Biochemist: The target is a ClbS/DfsB family four-helix bundle protein from Chloroflexota.

Target sequence: MMNKFELLGEMTKANDEMEMFLAALTEAEMADPGPGGDWSAKDTLAHITAWMKLAAGWLEKTINGEPVTRYQPGYELTGDEAADEAIMDRLNDHIFETYKDMPAAAIIAEYRQACEELTTVVATMIEEDLLEPGRMAWYPDQPVWLNIAGNSFWHIRDHLAAFQESTALTD

Starting binder sequence: PRRFFFFFFFLINASSEEGRRKLIPRFREKRERYADILSNGSDSSFVEAQIRFLDDLREYFLRRL

Backbone model:
């Protein structure tokens, strides 16, 4: 069963696992496009960073008693899976375009800041508010730790697994 | 890579019984991909953690259907 200590532990472990992966790459290797022009490691890190910053922002506004609009205008989810997939594709493309020209070192700094922001805000929250369903008006019916995990260690580890799979195929 | 994120994104945002039911086949696909990564001789604790998480969350959602 999830608790606050375990949640923070998994967040920290995944953040460190990403640091270990990055430490094995040069700046040039980080910027190198994937096969067929797919996202580079730098692009993927920017993508992960953007989602962690969004999650931290939702939690920070909640703690401050501010209303939360989860996504900027033009990216509101509808509840229809196909429509929402297309909306999120557009948001991810927008994030990619926003960060594509930033140097790898700058993206790493943004990543570390996002890790600190999200970990810090979660650490300040009462455990009951993380674990009980329906505590966040913007995330009804579910415990918000699922949202935090999905935008942090599950997301990070999914991309790390994809990099590992790609490396295995190419020797 | 973007497709991997959408699985977890839809998983954590699925609020209806029908939406959750539609995700069940995707649990199996995602789990098989992680298992393939492990079977190729890679020793990776984060891939093992993802498999445990998928199994736990699939059980959680099935109980709520």
């Amino acid at each position: 069963m999830m608790n606050k200590f375990e949640l923070l532990g998994e967040m920290t472990k995944a953040n460190d696992e990403m640091e270990m992966f990055l430490a094995a790459l040069t700046e040039a290797e980080m910027a190198d496009p994937g096969p067929g022009g797919d996202w580079s490691a730098k692009d993927t890190l920017a993508h992960i960073t953007a989602w962690m910053k969004l999650a931290a922002g939702w939690l920070e506004k909640t703690i401050n008693g501010e209303p939360v609009t989860r996504y900027q205008p033009g990216y509101e989810l509808t509840g229809d899976e196909a429509a929402d997939e297309a909306i999120m594709d557009r948001l991810n493309d927008h994030i990619f375009e926003t960060y594509k020209d930033m140097p790898a070192a700058a993206i790493i700094a943004e990543y570390r800041q996002a890790c600190e922001e999200l970990t810090t805000v979660v650490a300040t929250m009462i455990e009951e508010d993380l674990l009980e369903p329906g505590r966040m008006a913007w995330y009804p019916d579910q415990p918000v730790w699922l949202n935090i995990a999905g935008n942090s260690f599950w997301h990070i580890r999914d991309h790390l697994a994809a990099f590992q799979e790609s490396t295995a195929l190419t020797d | 890579p973007r497709r991997f994120f959408f699985f977890f994104f839809f998983l954590i945002n699925a609020s209806s019984e029908e939406g959750r039911r539609k995700l069940i086949p995707r649990f199996r696909e995602k789990r098989e991909r992680y298992a393939d990564i492990l079977s190729n001789g890679s020793d990776s604790s984060f891939v093992e953690a993802q498999i445990r998480f998928l199994d736990d969350l699939r059980e959680y959602f099935l109980r709520r259907l």

Structural biologist: All structures and outcomes here come from computation, and none is measured experimentally.

Biochemist: What happens on changing the binder's arginine 2 to lysine, serine 44 to asparagine and phenylalanine 46 to asparagine?

Structural biologist: The design is predicted to bind more weakly than the starting binder, our baseline. Phe46 covers the target's Arg157, Leu160 and Ala161, whereas Asn46 keeps only Arg157. Position 2 loses its salt bridge to target Asp38, and position 44 its hydrogen bond to target Gln164. Any of these losses could contribute.

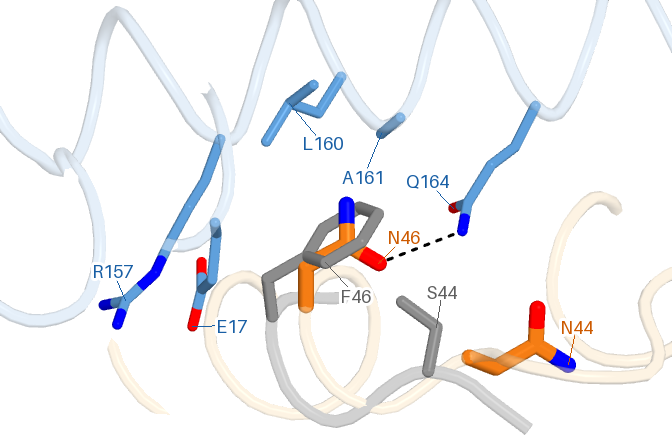
Phenylalanine 46 to asparagine and serine 44 to asparagine, with old side chains gray, new ones orange and target residues, including Arg157, Leu160 and Gln164, blue. Here and below, any dashes link polar atoms that lie close in one sampled model; a bond that most other predictions lack is treated as absent in the text.

Biochemist: And lysine 30 to leucine, glutamine 50 to methionine and phenylalanine 53 to asparagine?

Structural biologist: That comes out far behind in the prediction, with no reliable placement on the target. In the baseline, Lys30 pairs with target Asp158, while Gln50 and Phe53 rest against target Trp154, Gln50 also hydrogen-bonding to its backbone. Disturbing polar and aromatic contacts together is probably too much.

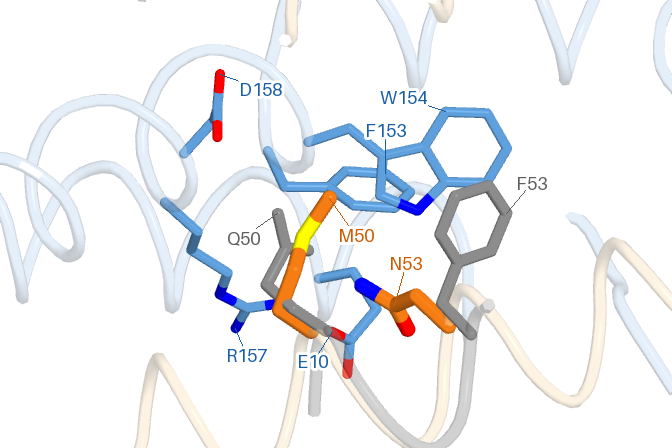
Glutamine 50 to methionine and phenylalanine 53 to asparagine, with target Phe153, Trp154 and Arg157.

Biochemist: What about alanine 14 to threonine?

Structural biologist: It is predicted to be neutral, so the baseline stays. The larger loop residue meets target Gln142 more fully and the binder shifts. Its Arg3 gains a salt bridge to target Asp93, but its Ser42 lets go of target Gln164, so gains and losses may cancel.

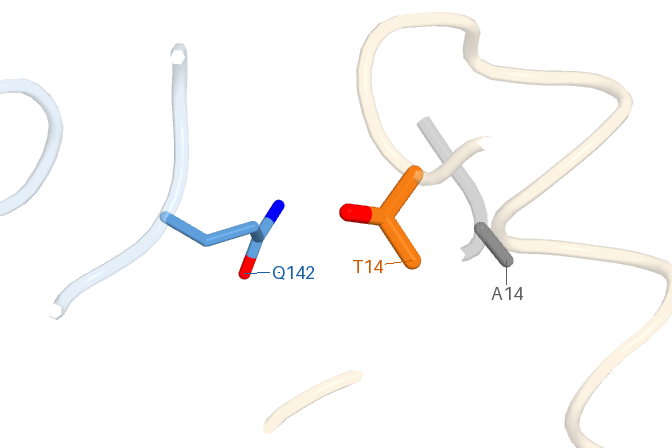
Alanine 14 to threonine beside target Gln142.

Biochemist: How does phenylalanine 46 to isoleucine fare?

Structural biologist: It comes out level in the prediction. From the third helix, Ile46 still contacts the target's Arg157 and Leu160 and trades Ala161 for Glu17. A branched hydrocarbon apparently serves about as well as a ring here. The baseline keeps Phe46.

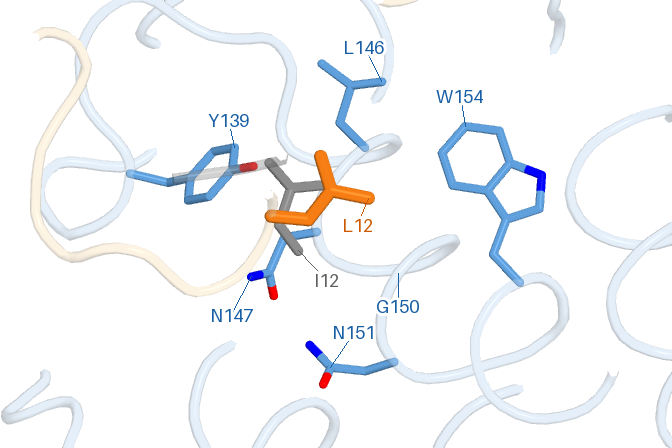
Biochemist: Suppose we change phenylalanine 5 to histidine, phenylalanine 10 to leucine and lysine 30 to leucine.

Structural biologist: Before that set comes another: isoleucine 12 to leucine, tyrosine 34 to arginine and leucine 57 to glutamate, which is predicted to diminish binding sharply and gives no trustworthy complex. Ile12 normally nestles among the target's Leu146, Asn147, Gly150 and Trp154, Tyr34 hydrogen-bonds to target Asp158, and Leu57 lies against target Trp154. Charges at partly buried sites are plausibly costly.

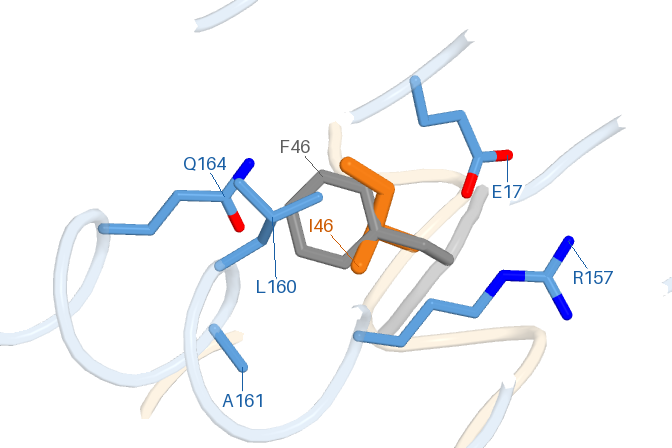
Phenylalanine 46 to isoleucine, with target Glu17, Arg157 and Leu160.

Biochemist: And the edits at positions 5, 10 and 30?

Structural biologist: They are predicted to be neutral and are not kept. Contacts with the target's His47, Asp84 and Glu85 disappear, as does the salt bridge from binder position 30 to target Asp158. Binder Arg26 gains one with target Glu81, which may compensate.

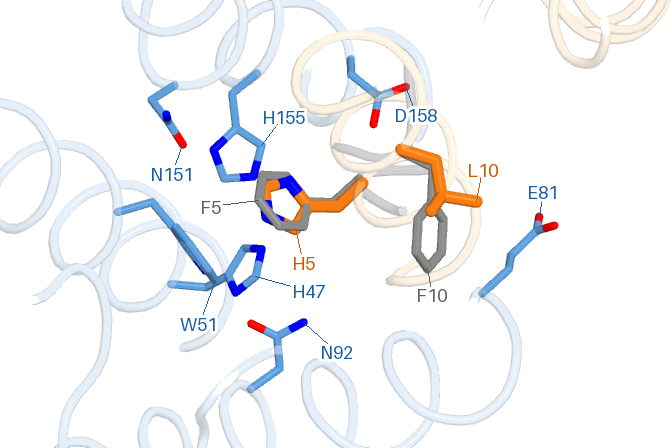
Phenylalanine 5 to histidine and phenylalanine 10 to leucine, with target His47, Glu81 and Asn92.

Biochemist: What does serine 15 to lysine do?

Structural biologist: It is predicted to boost binding, and this design becomes the baseline. Ser15 has no lasting target contact, and Lys15 only grazes the target's Gly79 and Asp141. The binder shifts, however, bringing its Arg26 into a salt bridge with target Glu81 and its Phe53 against target Glu10. Extra positive charge may suit this acidic surface, though the lysine's own contacts explain little.

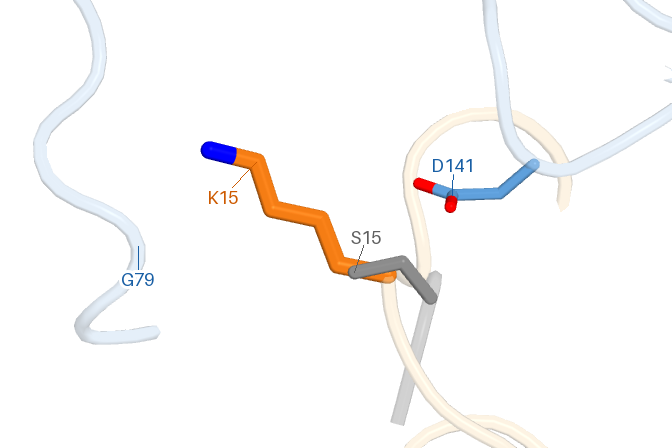
Serine 15 to lysine, with target Gly79 and Asp141.

Biochemist: With Lys15 in place, what about arginine 33 to methionine, serine 44 to tyrosine and tyrosine 60 to phenylalanine?

Structural biologist: The combination is predicted to be deleterious. Uncharged Met33 cannot keep the salt bridge to target Glu165, Tyr44 finds no stable partner, and position 60 remains at the margin, near target Gln142 instead of Pro143. The lost salt bridge is a plausible cause, but it is not isolated.

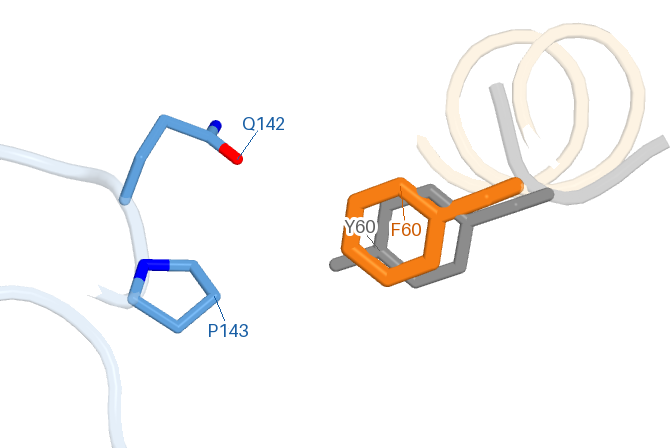
Tyrosine 60 to phenylalanine, with target Gln142 and Pro143.

Biochemist: And phenylalanine 9 to leucine?

Structural biologist: This design is predicted to bind more weakly. From the first helix, Phe9 spans the target's Trp51, Leu77 and Met88, while leucine reaches only Met88. The binder moves, and its Arg26 parts from target Glu81. This hydrophobic patch seems to need the ring's breadth.

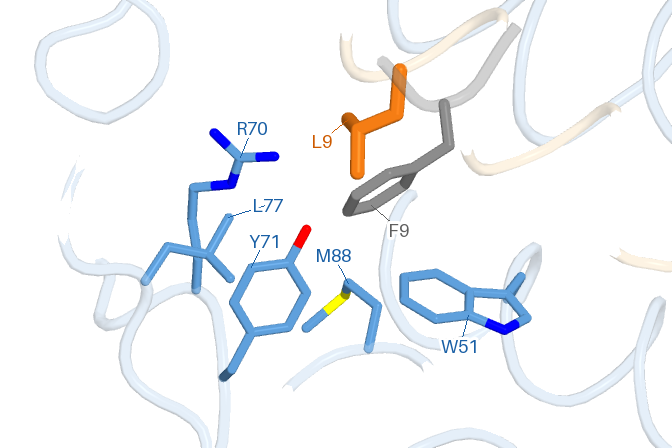
Phenylalanine 9 to leucine, with target Trp51, Leu77 and Met88.

Biochemist: How does alanine 14 to threonine do on this baseline?

Structural biologist: Here it comes out behind in the prediction. Thr14 gains a hydrogen bond to target Gln142, but the binder shifts, pulling its Phe9 off the target's Trp51 and Met88, and its Phe6 off target Asp89. The new bond apparently does not repay the lost packing. An edit that is neutral in one background can cost something in another.

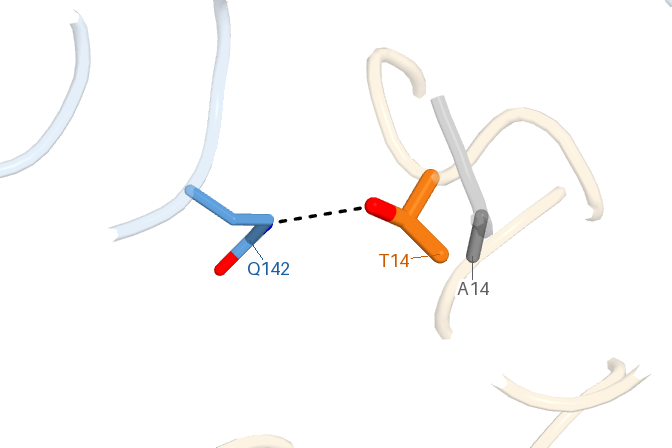
Alanine 14 to threonine, with target Gln142.

Biochemist: What about phenylalanine 46 to valine?

Structural biologist: It is predicted to be neutral, leaving the baseline unchanged. Valine gives up target Ala161 but retains Glu17, Arg157 and Leu160. As with isoleucine, a smaller nonpolar side chain seems sufficient, lying against the target's leucine and the hydrocarbon stems of its charged residues.

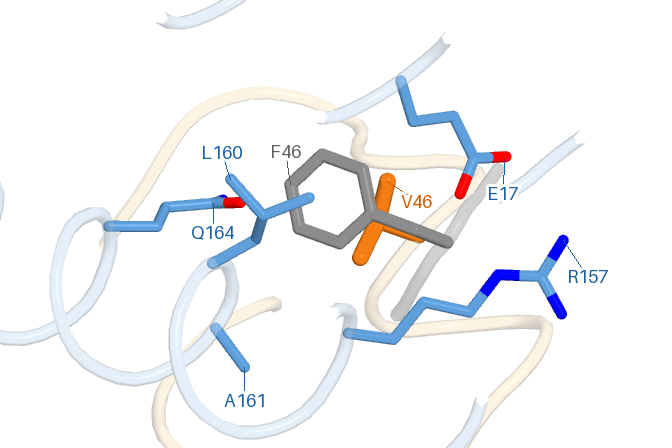
Phenylalanine 46 to valine, with target Glu17, Arg157, Leu160 and Ala161.

Biochemist: And phenylalanine 10 to tyrosine, isoleucine 12 to aspartate and leucine 57 to glutamate?

Structural biologist: Together they are predicted to be strongly deleterious, and the binder's placement becomes uncertain. In the baseline, Phe10 lies along the target's Glu81 and Glu85, while Ile12 and Leu57 both contact target Trp154. Carboxylates at 12 and 57 would have to shed water against a largely nonpolar surface, a likely but unproven explanation.

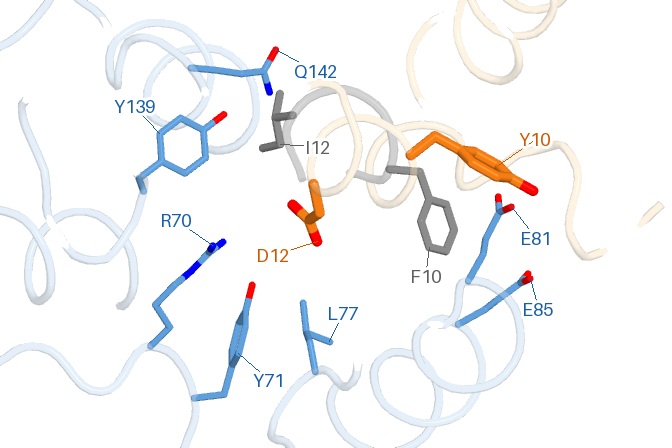
Isoleucine 12 to aspartate and phenylalanine 10 to tyrosine, overlaid on the earlier design's pose, with target Glu81, Glu85, Tyr139 and Gln142.

Biochemist: What does isoleucine 12 to leucine do alone?

Structural biologist: It is predicted to diminish binding. The backbone hydrogen bonds to the target's Tyr139 and Gln142 survive, as does packing with Leu146 and Trp154, but contact with target Asn147 and Gly150 goes. Since the side chains are isomers, this site appears to select for shape as well as hydrophobicity.

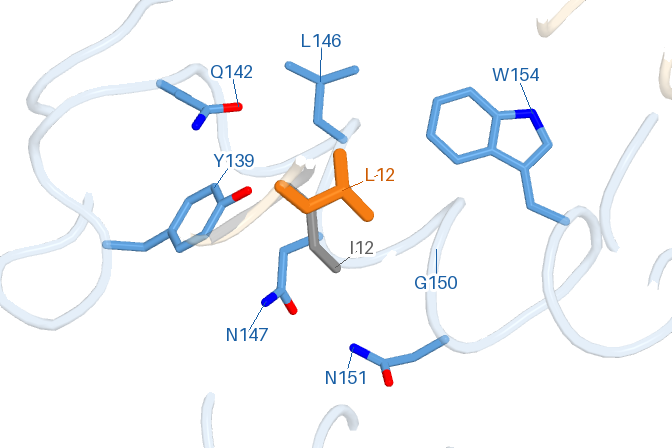
Isoleucine 12 to leucine, with target Leu146, Asn147, Gly150 and Trp154.

Biochemist: And serine 45 to aspartate?

Structural biologist: That comes out about even in the prediction and is not carried forward. Ser45, early in the third helix, only brushes target Glu17, and Asp45 makes no persistent contact. There seems to be little to lose here.

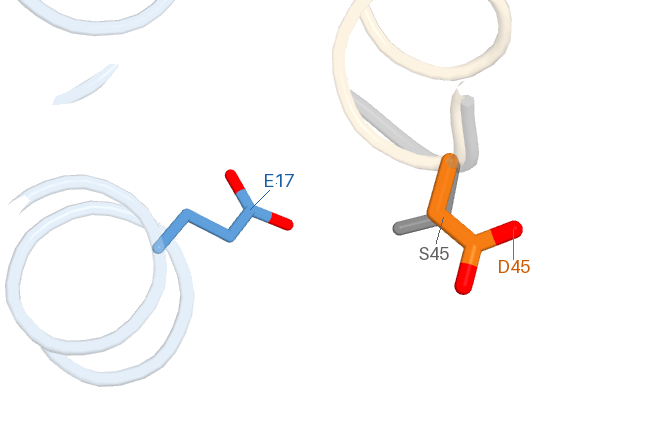
Serine 45 to aspartate, with target Glu17.

Biochemist: What follows from arginine 20 to glutamate, arginine 33 to glutamate and phenylalanine 46 to tyrosine?

Structural biologist: The design is predicted to bind far more weakly, with no dependable bound structure. In the baseline, Arg20 skims target Gln142 and Arg33 pairs with target Glu165. Reversing both charges could repel this acidic target, although Tyr46 also adds a hydroxyl to a ring that sits against target Leu160, and the effects cannot be separated.

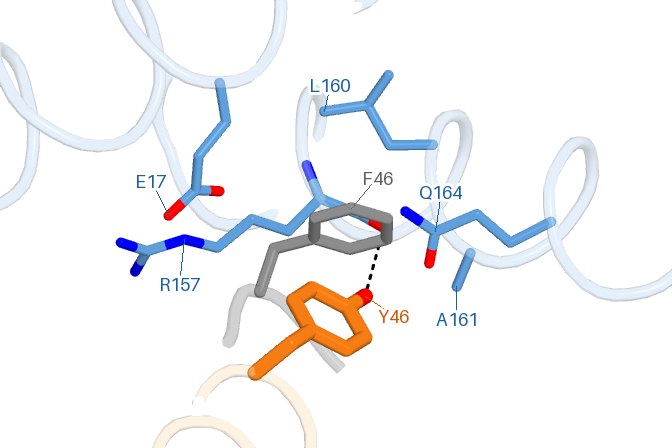
Phenylalanine 46 to tyrosine, with target Glu17, Arg157 and Leu160.

Biochemist: How about alanine 49 to isoleucine, phenylalanine 53 to arginine and leucine 57 to phenylalanine?

Structural biologist: These third-helix edits come out far behind in the prediction. Position 49 loses target Arg157. Arg53 keeps target Trp154 and gains a salt bridge to Asp158, but abandons the target's Glu10 and Phe153, and Phe57 hardly reaches that tryptophan. The binder shifts, and its Phe5 and Phe6 lose contacts too. This face may be too closely fitted for such reshaping.

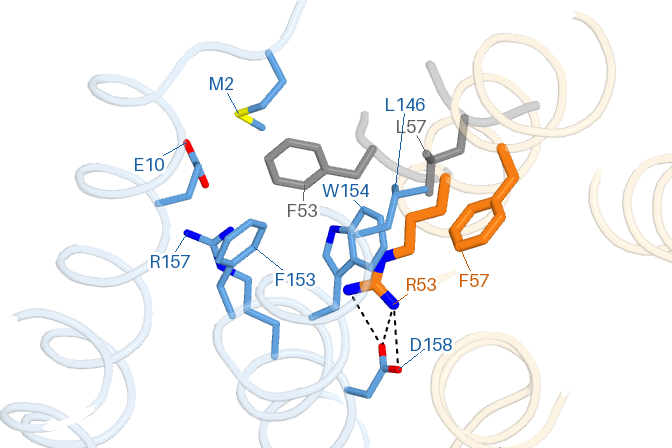
Phenylalanine 53 to arginine and leucine 57 to phenylalanine, with target Phe153, Trp154 and Asp158.

Biochemist: And alanine 49 to valine by itself?

Structural biologist: It is predicted to be strongly deleterious. Ala49 sits against target Arg157, whereas valine makes only glancing contact there and with target Glu10. Nearby, binder Phe46 loses target Glu17 and binder Val47 loses target Ala161. The branched side chain may prop the helix away, which would also fit the design containing Ile49.

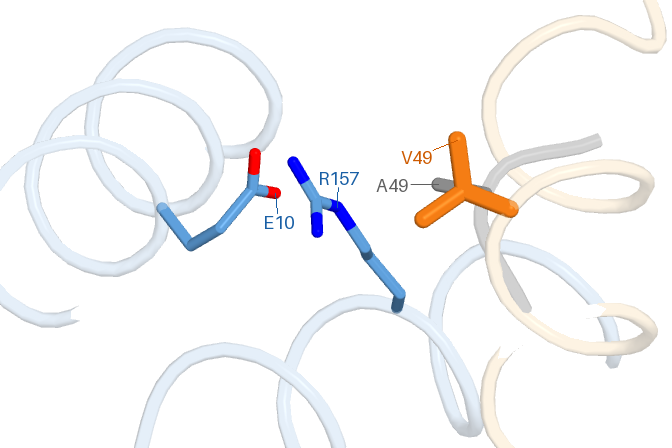
Alanine 49 to valine, with target Glu10 and Arg157.

Biochemist: What about isoleucine 12 to valine, tyrosine 34 to phenylalanine and leucine 57 to isoleucine?

Structural biologist: They are predicted to diminish binding greatly. The binder shifts, and Val12 holds none of isoleucine's contacts. Phe34 still meets target Ala161 but lacks the hydroxyl that bonds to Asp158, and Ile57 slips off target Trp154. Each edit looks conservative, yet together they remove much of the fit.

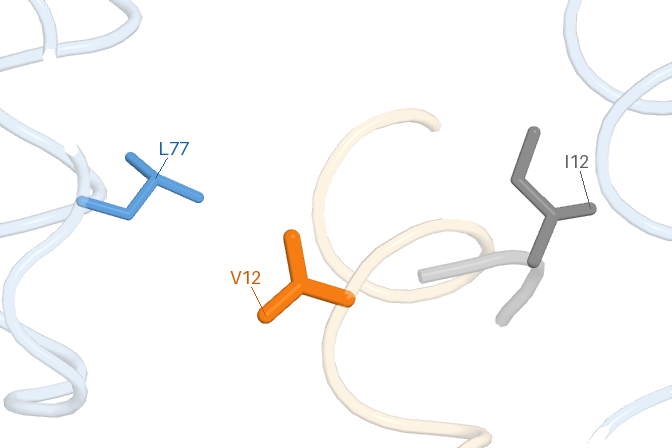
Isoleucine 12 to valine, with the old binder overlaid on the new pose and target Leu77 drawn.

Biochemist: And phenylalanine 8 to tyrosine, phenylalanine 10 to tyrosine and alanine 14 to threonine?

Structural biologist: This design is predicted to bind more tightly and becomes the baseline. Tyr8 keeps the target's Trp154 and Asp158, Tyr10 keeps target Glu81 but not Glu85, and Thr14 only grazes target Gln142. Binder Gln50 gains packing with target Trp154 and binder Phe53 with target Met2, while binder Ala49 loses target Arg157. Because Thr14 alone is unfavorable on the same baseline, one or both tyrosines probably matter, though the contacts do not clearly show why.

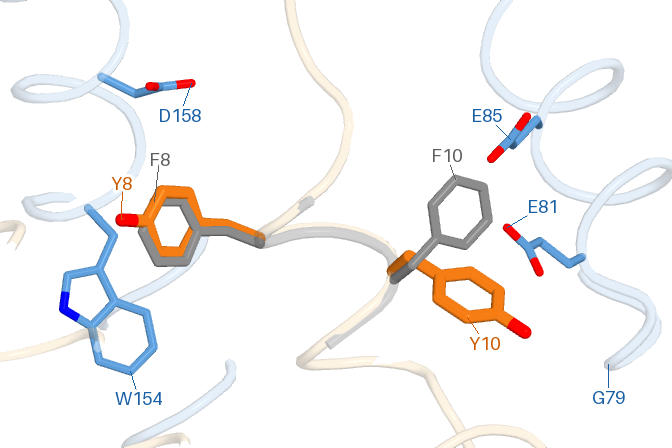
Phenylalanine 8 to tyrosine and phenylalanine 10 to tyrosine, with target Glu81, Glu85, Trp154 and Asp158.

Biochemist: Which design is best overall?

Structural biologist: That one, which comes out far ahead of the start in the prediction. It carries Tyr8, Tyr10, Thr14 and Lys15.

Final binder sequence: PRRFFFFYFYLINTKSEEGRRKLIPRFREKRERYADILSNGSDSSFVEAQIRFLDDLREYFLRRL

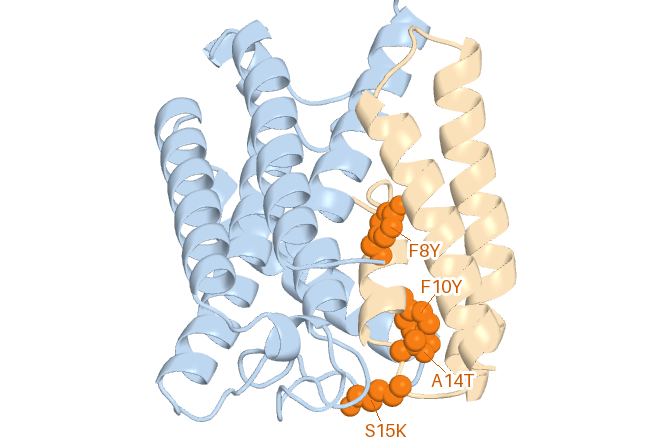
The whole final complex, with the target pale blue, the binder pale orange and side chains that differ from the start as orange spheres.

Biochemist: So what does this target want from a binder?

Structural biologist: The predictions favor closely fitted packing around the target's Trp154, supplied by the binder's Tyr8, Gln50, Phe53 and Leu57. Single edits give the clearest preferences: isoleucine at 12, a broad ring at 9, a small alanine at 49 and lysine at 15. Position 46 accepts phenylalanine, isoleucine or valine, and tyrosines at 8 and 10 are favored as a set with Thr14.

Around that core, the models pair the binder's Arg26, Lys30 and Arg33 with target carboxylates, though Lys30 appears dispensable in one combination, and bond its Tyr34 to target Asp158. They disfavor branched bulk at 49 and reshaping at 12. On the less direct evidence of combined edits, they also disfavor acidic side chains at 12 and 57 and charge reversal at 20 and 33.